# Nanobody mutations against a Clostridia restriction endonuclease

The target is a restriction endonuclease from Clostridia, possibly a single domain of it.

Target sequence: MEEIRRVERAICALRTGPGQTEMQLHAQVARALAEAGLEAEHEANLGGGRRIDFLCGGVGVEVKRGKPVRGALLRQLARYAQSDAIRGIVLVVERSAHLPATVGGKPVRVVSLNRQWGISLP

Starting nanobody, numbered sequentially along the chain: QVQLQESGGGLVQAGGSLRLSCAGSGRTSSIFSMAWFRQAPGKEREFVSSIVWSGGSTVYRDSVKGRFTIARDNAANAVYLQMNSLKPEDTAVYYCAALLSREPGYYWGQGTQVTVSS

The predicted pose of the binder on its target:
């Protein structure tokens, strides 16, 4: 529980602007984790053909640009949750997403980047 | 599998400049980004700047924006940090770091001391 909150807080500290590429978002997440003293593996292999954007201890971090389809997203997170390497998941999205508090019996937290831009853009 | 070798640290008066270099060797094809961190005595290590290997996107700590410039040389597997308008609060050991895809954690250099006298 504490480890997922540490990761969530680190990512919540990001101040990103709109118009970031996927690689720029990954670099910003990597910076946030490093500044919090959290070492992470980028594009971590979870086995079974599963690769998550970051693995930080037992916390998986997935970055989604745009507005993902909720059903497909839940299935993807459930696949990640099957891995013994995952104890919790932080989903980083540009726009809000509404997810259950757990997926596959493991906690899920959502960080919405557009709410942290300091301004609301159409 | 990646070795990082730093150079360019030293003693400089406030307002002066230094250029740090970090050369990477070994299995460098997986590098996603390279970064500079620093640590002053009794303080936590803090991020200074990073550069994404593909495309060259840069990130800077707010307190160094406009004074420090990170650059890369992909052919040499090297990253540089040009530090201008140095202040005593920039005094620290500066560490080069490489984040590789599909490998846990950062690879770290040994650090190089930067001391800015007033």
């Amino acid at each position: 529980m504490e480890e997922i909150r540490r990761v969530e807080r680190a990512i919540c500290a990001l101040r990103t602007g709109p118009g970031q590429t996927e690689m720029q978002l990954h670099a910003q997440v990597a910076r946030a984790l490093a500044e919090a003293g959290l070492e992470a593996e980028h594009e971590a292999n979870l086995g079974g053909g599963r690769r998550i954007d970051f693995l930080c201890g037992g916390v998986g971090v997935e970055v989604k640009r745009g507005k993902p389809v909720r059903g497909a997203l839940l299935r993807q997170l459930a696949r990640y949750a099957q891995s013994d390497a995952i104890r919790g998941i932080v989903l980083v999205v540009e726009r809000s997403a509404h997810l259950p508090a757990t997926v596959g019996g493991k906690p899920v937290r959502v960080v919405s980047l557009n709410r942290q831009w300091g301004i609301s853009l159409p | 599998q990646v070795q990082l070798q730093e150079s360019g640290g030293g003693l400089v008066q406030a307002g002066g400049s230094l250029r740090l270099s970090c050369a990477g060797s070994g299995r460098t094809s997986s590098i996603f980004s390279m970064a500079w961190f620093r640590q002053a005595p009794g303080k936590e290590r803090e991020f200074v700047s990073s550069i994404v290997w593909s495309g060259g996107s840069t990130v800077y700590r707010d307190s160094v924006k406009g004074r420090f410039t990170i650059a890369r040389d992909n052919a040499a597997n090297a990253v540089y940090l040009q530090m201008n308008s140095l202040k005593p609060e920039d005094t620290a050991v500066y560490y080069c770091a490489a984040l590789l895809s599909r490998e846990p954690g950062y690879y770290w250099g040994q650090g190089t001391q930067v001391t800015v006298s007033s």

All structures and outcomes here come from computational predictions of the interface, and no affinity has been measured.

## 1. R102F

The R102F mutant in CDR3 is about as likely to bind as the starting design, by the model. Phe102 keeps the backbone hydrogen bond to target His42 and still lies against Glu43. It gives up arginine's salt bridge to Glu43, but replaces an unfavorable approach to the target's positive Arg51 with packing. These effects may cancel. The starting sequence remains the working design.

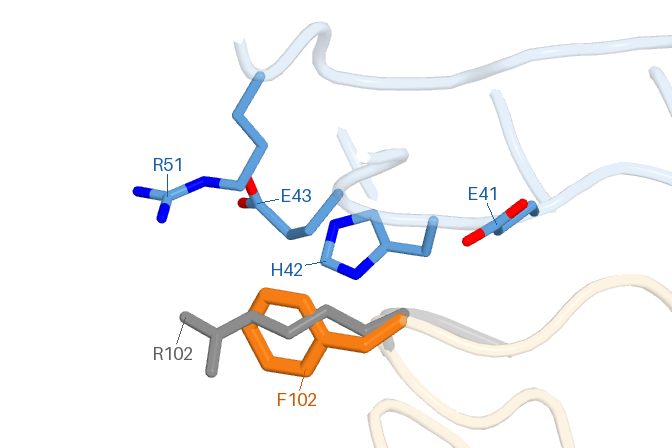
R102F near target Glu41, His42, Glu43 and Arg51, with the old side chain in gray, the new one in orange and target residues in blue. Throughout, dashed lines are the polar contacts of just the one model drawn; the text follows the consensus of the predictions, so the two can differ.

## 2. S33I

With S33I in CDR1, the model rates the nanobody more likely to bind. Ser33 makes no consistent contact with the target, whereas Ile33 packs against Ala27 on the target helix. Alanine leaves room for a larger nonpolar neighbor, which plausibly explains the gain. S33I enters the working design.

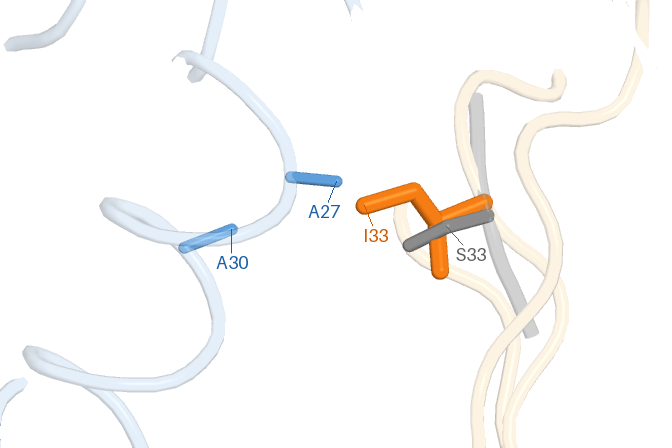
S33I with target Ala27 and Ala30.

## 3. F32L

F32L makes predicted binding much less likely. In the working design, Phe32 of CDR1 rests against target Met23, His26 and His42, bridging the helix and a neighboring loop. The mutant has no reliable pose. Leucine is also hydrophobic, but may lack the reach and flat face that suit the histidine rings. Phe32 is retained.

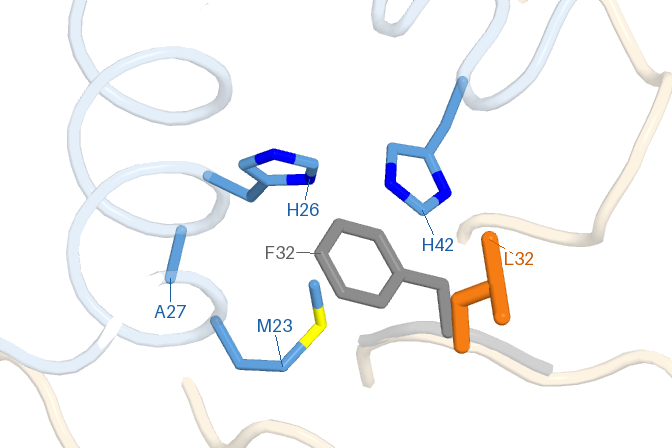
F32L overlaid on the earlier design's pose, with target Met23, His26, Ala27 and His42.

## 4. S101Y

By the model, the CDR3 mutant S101Y is far less likely to bind. Ser101 forms a hydrogen bond with target His42, and with tyrosine the complex cannot be placed with confidence. Tyrosine also has a hydroxyl, but carries it at the end of a bulky ring that probably does not fit here. The mutation is dropped.

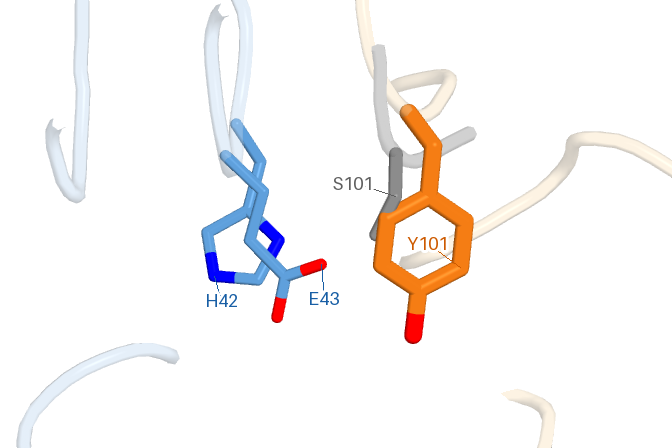
S101Y with target His42 and Glu43.

## 5. G105A

G105A sharply lowers the modelled likelihood of binding. Gly105 in CDR3 makes a main-chain hydrogen bond with the backbone of target Ala40, while the mutant yields no dependable pose. Even a methyl group may crowd this close approach or disfavor a backbone shape open to glycine. The working design keeps Gly105.

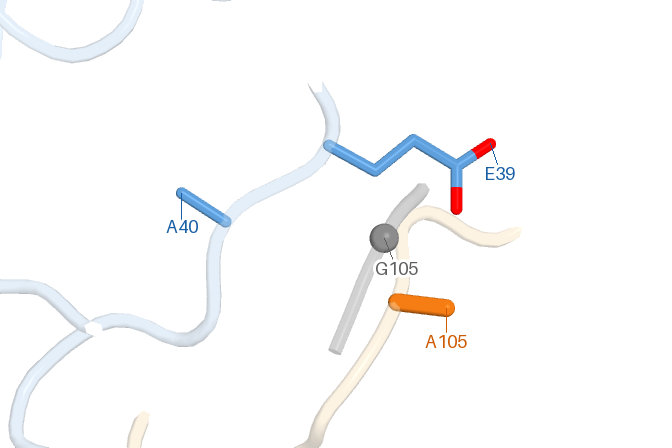
G105A with target Glu39 and Ala40.

## 6. L99M

The model finds the L99M mutant much more likely to bind. Leu99 in CDR3 only grazes target Ala30 and Ala40, whereas Met99 packs against Glu41, His42 and Phe54. Binder Phe32 also gains contact with target Phe54, and binder Pro104 with target Glu39, although binder Ile33 leaves target Ala27. The longer, unbranched methionine appears to reach a surface that leucine misses. L99M joins S33I in the working design.

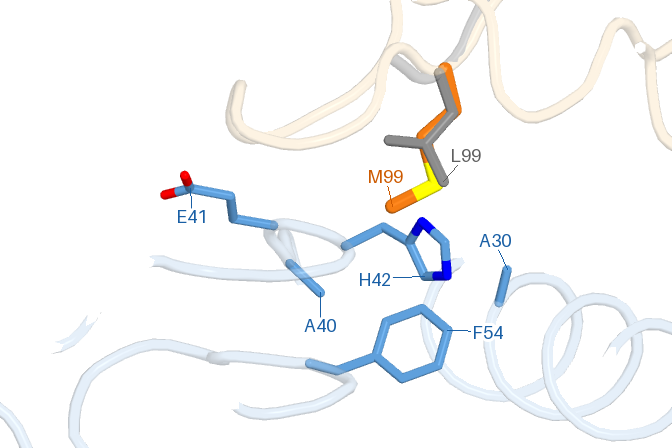
L99M with target Ala30, Ala40, Glu41, His42 and Phe54.

## 7. F32W

Enlarging the CDR1 ring with F32W leaves the nanobody much less likely to bind, by the model. Trp32 keeps phenylalanine's contacts with target His26, His42 and Phe54 and adds Met23 and Ala30. Small gains appear elsewhere, but binder Met99 loses target His42 and Phe54, and binder Ser57 loses target Gln24. The larger ring may displace Met99 from the surface they share. Phe32 stays.

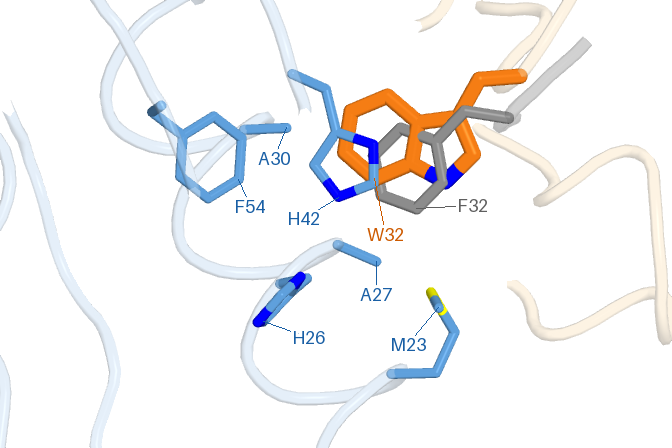
F32W with target Met23, His26, Ala27, Ala30, His42 and Phe54.

## 8. G105R

Binding is predicted to be far less likely with G105R. No credible pose emerges to preserve the backbone bond between binder Gly105 and target Ala40. Arginine could in principle pair with the target's nearby Glu39, but the alanine result suggests that the position tolerates side chains poorly even when they are small. The working design is unchanged.

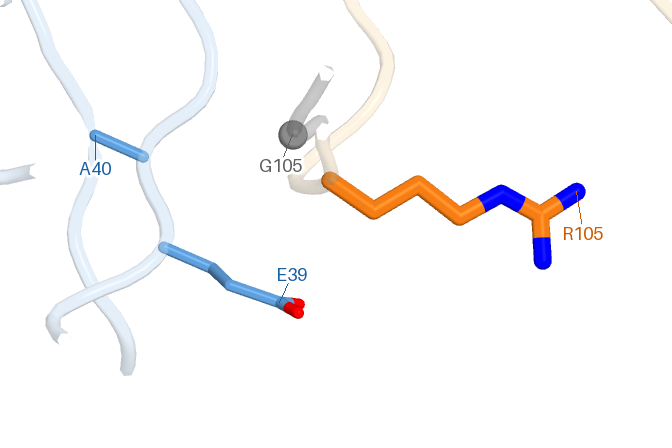
G105R with target Glu39 and Ala40.

## 9. V52D

The CDR2 mutant V52D is much less likely to bind, according to the model. Val52 makes only glancing contact with target Met23 and Ala27, yet the aspartate version has no well-defined pose. A carboxylate beside these nonpolar residues would likely shed water without finding a charged partner. Val52 is kept.

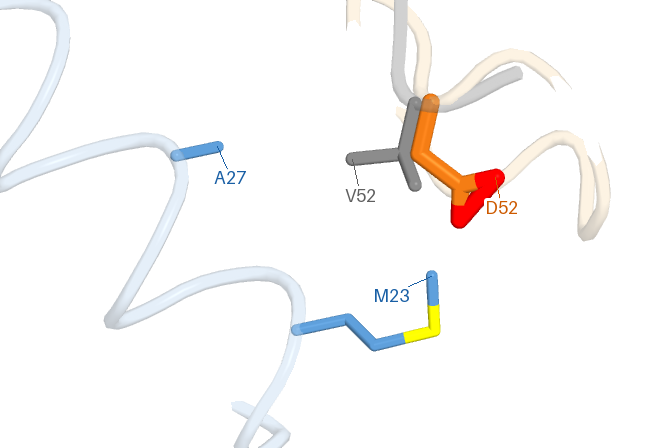
V52D with target Met23 and Ala27.

## 10. G105S

For G105S, the computed likelihood of binding falls steeply. The model again cannot settle on a complex, where binder Gly105 gives a backbone hydrogen bond to target Ala40. A small polar side chain fares no better than a small nonpolar one, pointing to space or backbone geometry as the constraint. Glycine remains.

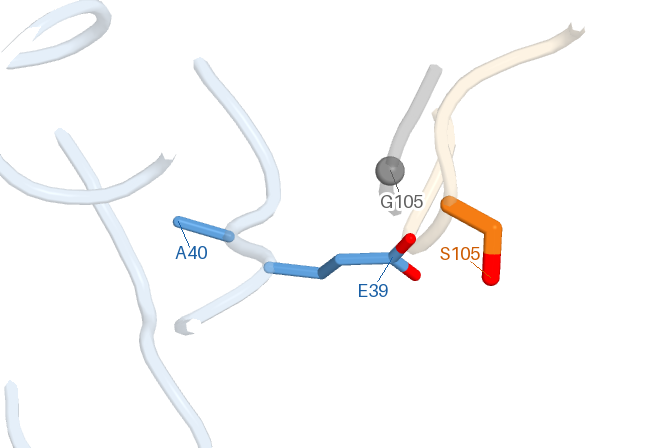
G105S with target Glu39 and Ala40.

## 11. F32T

F32T gives a nanobody that the model considers far less likely to bind. Phe32 packs against target His26, His42 and Phe54, and the threonine mutant has no trustworthy pose. A short, partly polar side chain probably leaves this aromatic patch unfilled. Together with leucine and tryptophan, it suggests a close fit to phenylalanine, which is retained.

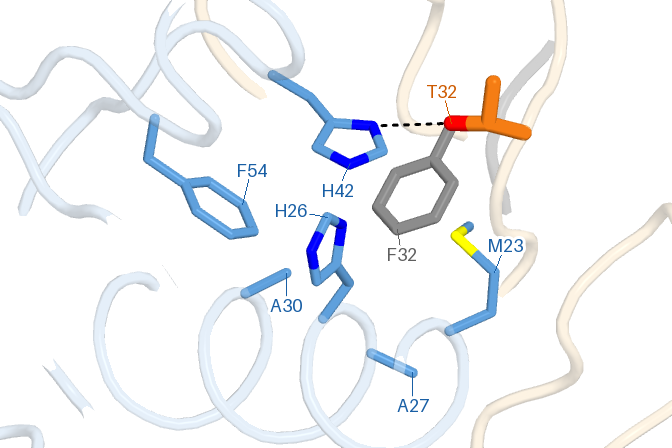
F32T with target Met23, His26, Ala27, Ala30, His42 and Phe54.

## 12. S101N

The S101N mutant is more likely to bind, by the model. Asn101 preserves the hydrogen bond to target His42 and loses the packing that Ser101 now has with Glu43. In CDR2, binder Val52 comes to rest on target Met23. The compact amide may offer better bonding geometry without tyrosine's bulk, though the contacts do not establish this. The working design now carries S33I, L99M and S101N.

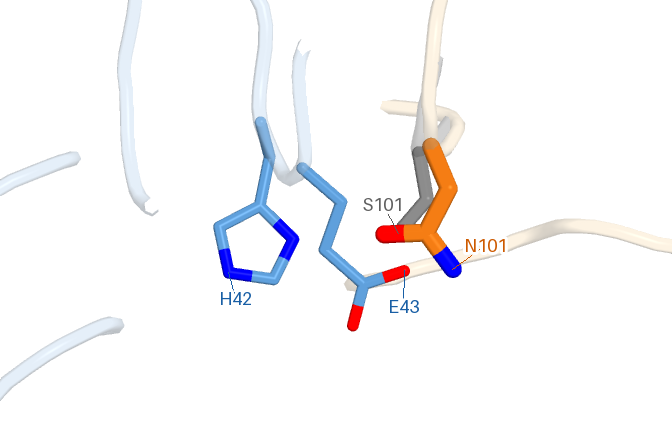
S101N with target His42 and Glu43.

## 13. Y106I

With Y106I in CDR3, modelled binding becomes much less likely. Ile106 packs on target Ala34 just as Tyr106 does. Binder Ile33 regains target Ala27, but binder Val52 and Pro104 lose target Met23 and Glu39, respectively. The ring may help position the binder, although these modest changes do not fully explain the size of the drop. Tyr106 stays.

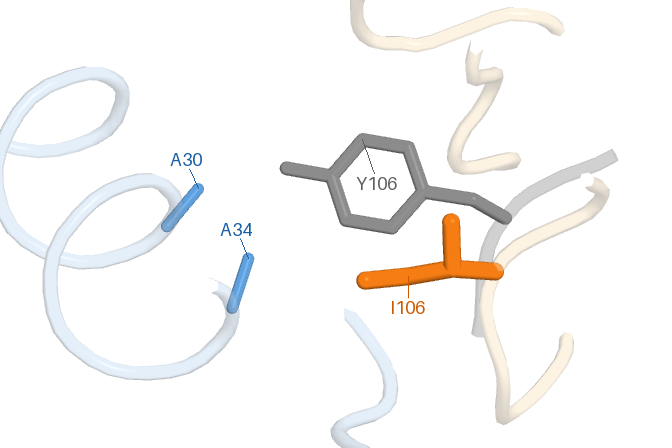
Y106I with target Ala30 and Ala34.

## 14. I33N

The model judges the I33N mutant less likely to bind. Both Ile33 and Asn33 merely brush target Ala30, but with asparagine, binder Phe32 loses target Phe54 and binder Met99 loses target Glu41. Isoleucine may therefore support the neighboring hydrophobic side chains in a way that polar asparagine, like the original serine, does not. Ile33 is kept.

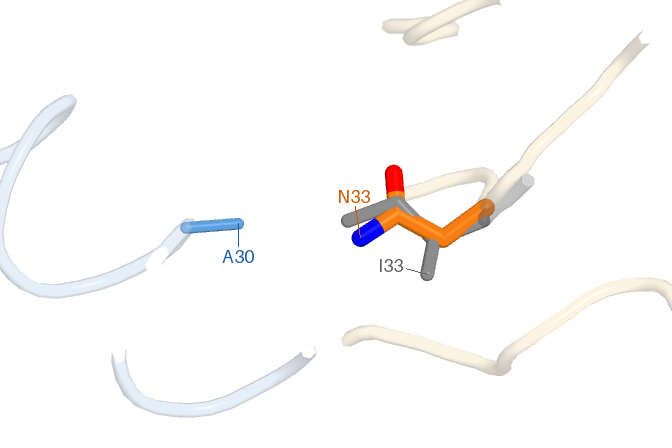
I33N with target Ala30.

## 15. R102P

R102P is far less likely to bind in the prediction. At this stage Arg102 makes its backbone hydrogen bond to target His42 and sits near Arg51, without the earlier salt bridge. The proline mutant has no convincing pose. Proline lacks a backbone NH and restricts the chain, either of which could disrupt pairing with the target loop. Arg102 remains.

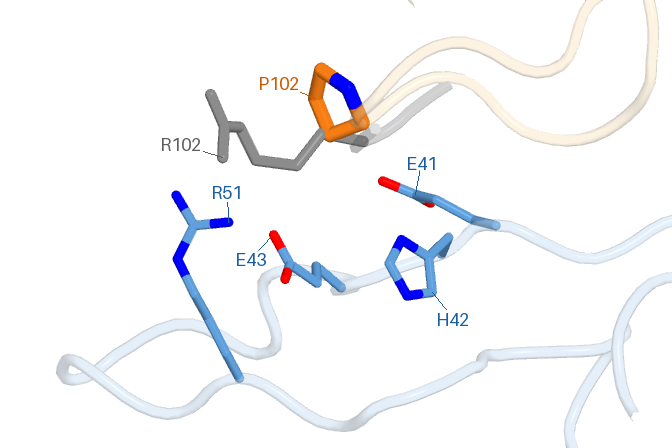
R102P with target Glu41, His42, Glu43 and Arg51.

## 16. G105Y

By the model, G105Y greatly reduces the likelihood of binding. Tyr105 only skims target Glu39, and glycine's backbone bond to Ala40 is gone. Binder Met99, Pro104 and Val52 lose target Ala40, Glu39 and Met23, respectively, while binder Ile33 regains target Ala27. The pattern is consistent with a side chain pushing CDR3 away from the target loop. The mutation is not carried forward.

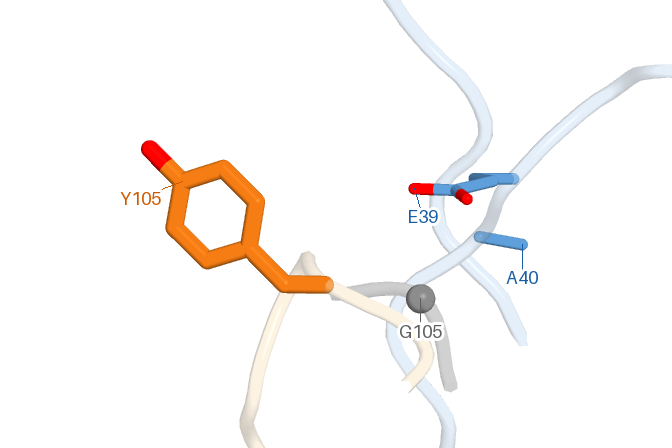
G105Y with target Glu39 and Ala40.

## 17. M99F

The M99F mutant is predicted to be less likely to bind. Phe99 retains target Ala40, Glu41 and His42 but exchanges Phe54 for Ala30. Binder Phe32 also loses target Phe54 and binder Val52 loses target Met23, although binder Ile33 recovers target Ala27. Methionine's flexibility probably gives access to the target's Phe54 that neither a rigid ring nor branched leucine allows. Met99 is retained.

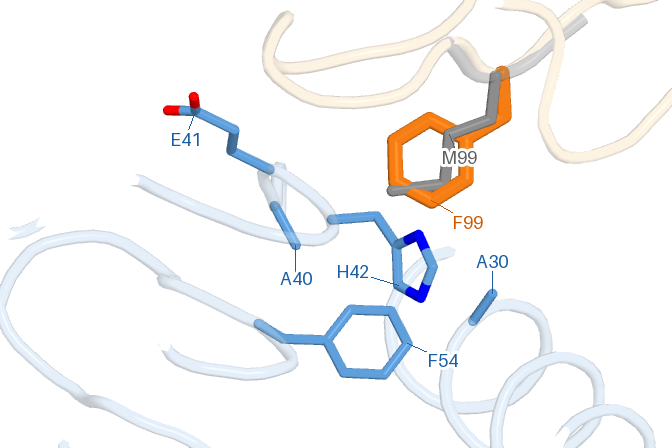
M99F with target Ala30, Ala40, Glu41, His42 and Phe54.

## 18. V59G

Removing a CDR2 side chain with V59G makes binding far less likely, by the model. Val59 packs against target Ala27 and Gln28, whereas Gly59 has only marginal contact with Arg31. Binder Val52 gains target Ala27, and binder Tyr106 gains packing and a backbone hydrogen bond with target Glu39. However, binder Ser57 and Pro104 lose their packing on target Gln24 and Glu39, and binder Gly105 loses its bond to target Ala40. Valine thus seems to brace the whole pose against the helix, and it stays.

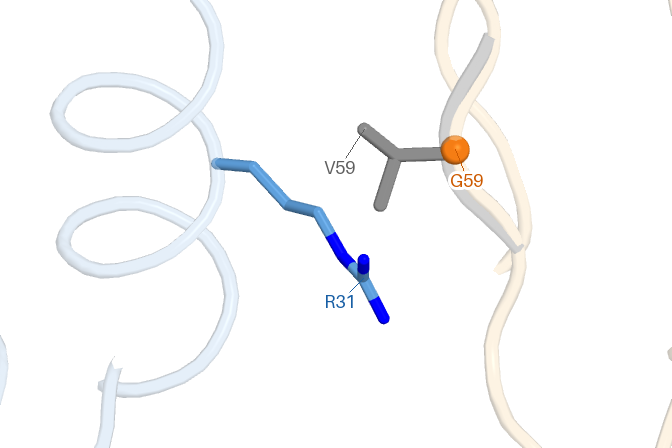
V59G with target Arg31, showing the old binder overlaid on the new pose.

## 19. R102L

The model rates R102L much less likely to bind. Leu102 keeps the backbone hydrogen bond to target His42 and removes the like-charge approach to Arg51, so the contacts do not explain the loss. Phenylalanine is tolerated here in the starting design, where it packs on target Glu43 and Arg51, but leucine makes neither contact, and the differing backgrounds limit the comparison. Arg102 is kept.

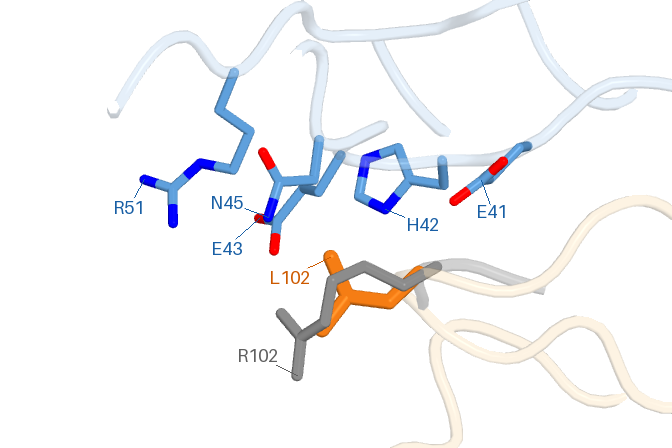
R102L with target Glu41, His42, Glu43, Asn45 and Arg51.

## The resulting design

The best design overall carries S33I, L99M and S101N. By the model, it has a confident interface and is much more likely to bind than the starting nanobody.

Final sequence: QVQLQESGGGLVQAGGSLRLSCAGSGRTSSIFIMAWFRQAPGKEREFVSSIVWSGGSTVYRDSVKGRFTIARDNAANAVYLQMNSLKPEDTAVYYCAAMLNREPGYYWGQGTQVTVSS

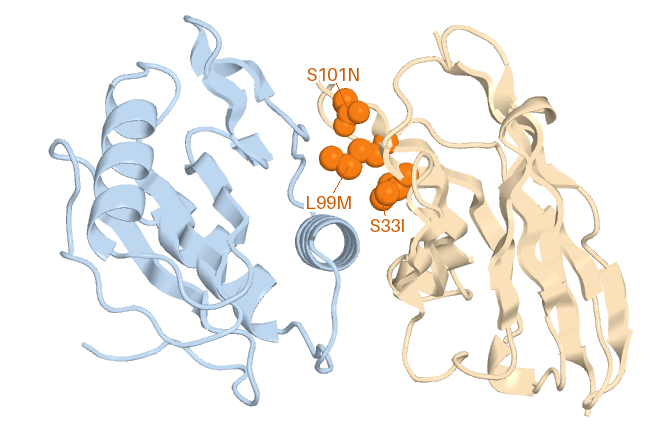
The whole final complex, with the target in pale blue, the binder in pale orange and side chains that differ from the start as orange spheres.

## What the predictions favor

The predictions favor a binder that pairs CDR3 with the target loop from Glu39 to Glu43. Backbone hydrogen bonds join binder Arg102 to target His42 and binder Gly105 to target Ala40. Position 105 needs glycine, since every replacement tried is strongly disfavored. Position 101 suits a compact hydrogen-bonding residue, with asparagine ahead of serine. Position 102 accepts arginine or, in the starting background, phenylalanine.

Beside this loop, the patch around target His26, His42 and Phe54 favors closely fitted hydrophobic side chains: phenylalanine at binder position 32, flexible methionine at 99 and a supporting isoleucine at 33. Along the target helix, the model prefers valine at binder positions 52 and 59 and tyrosine at 106. Framework Phe37 lies against target Ala34, Phe47 against target Arg31 and Glu35, and Tyr60 makes a backbone hydrogen bond to target Arg31, but these positions are untested.

The changes to avoid, on these predictions, are any side chain at binder position 105, a smaller or larger residue at 32, proline or leucine at 102, a bulky ring at 99 or 101, a polar residue at 33, a negative charge at 52, and loss of the side chain at 59 or the ring at 106.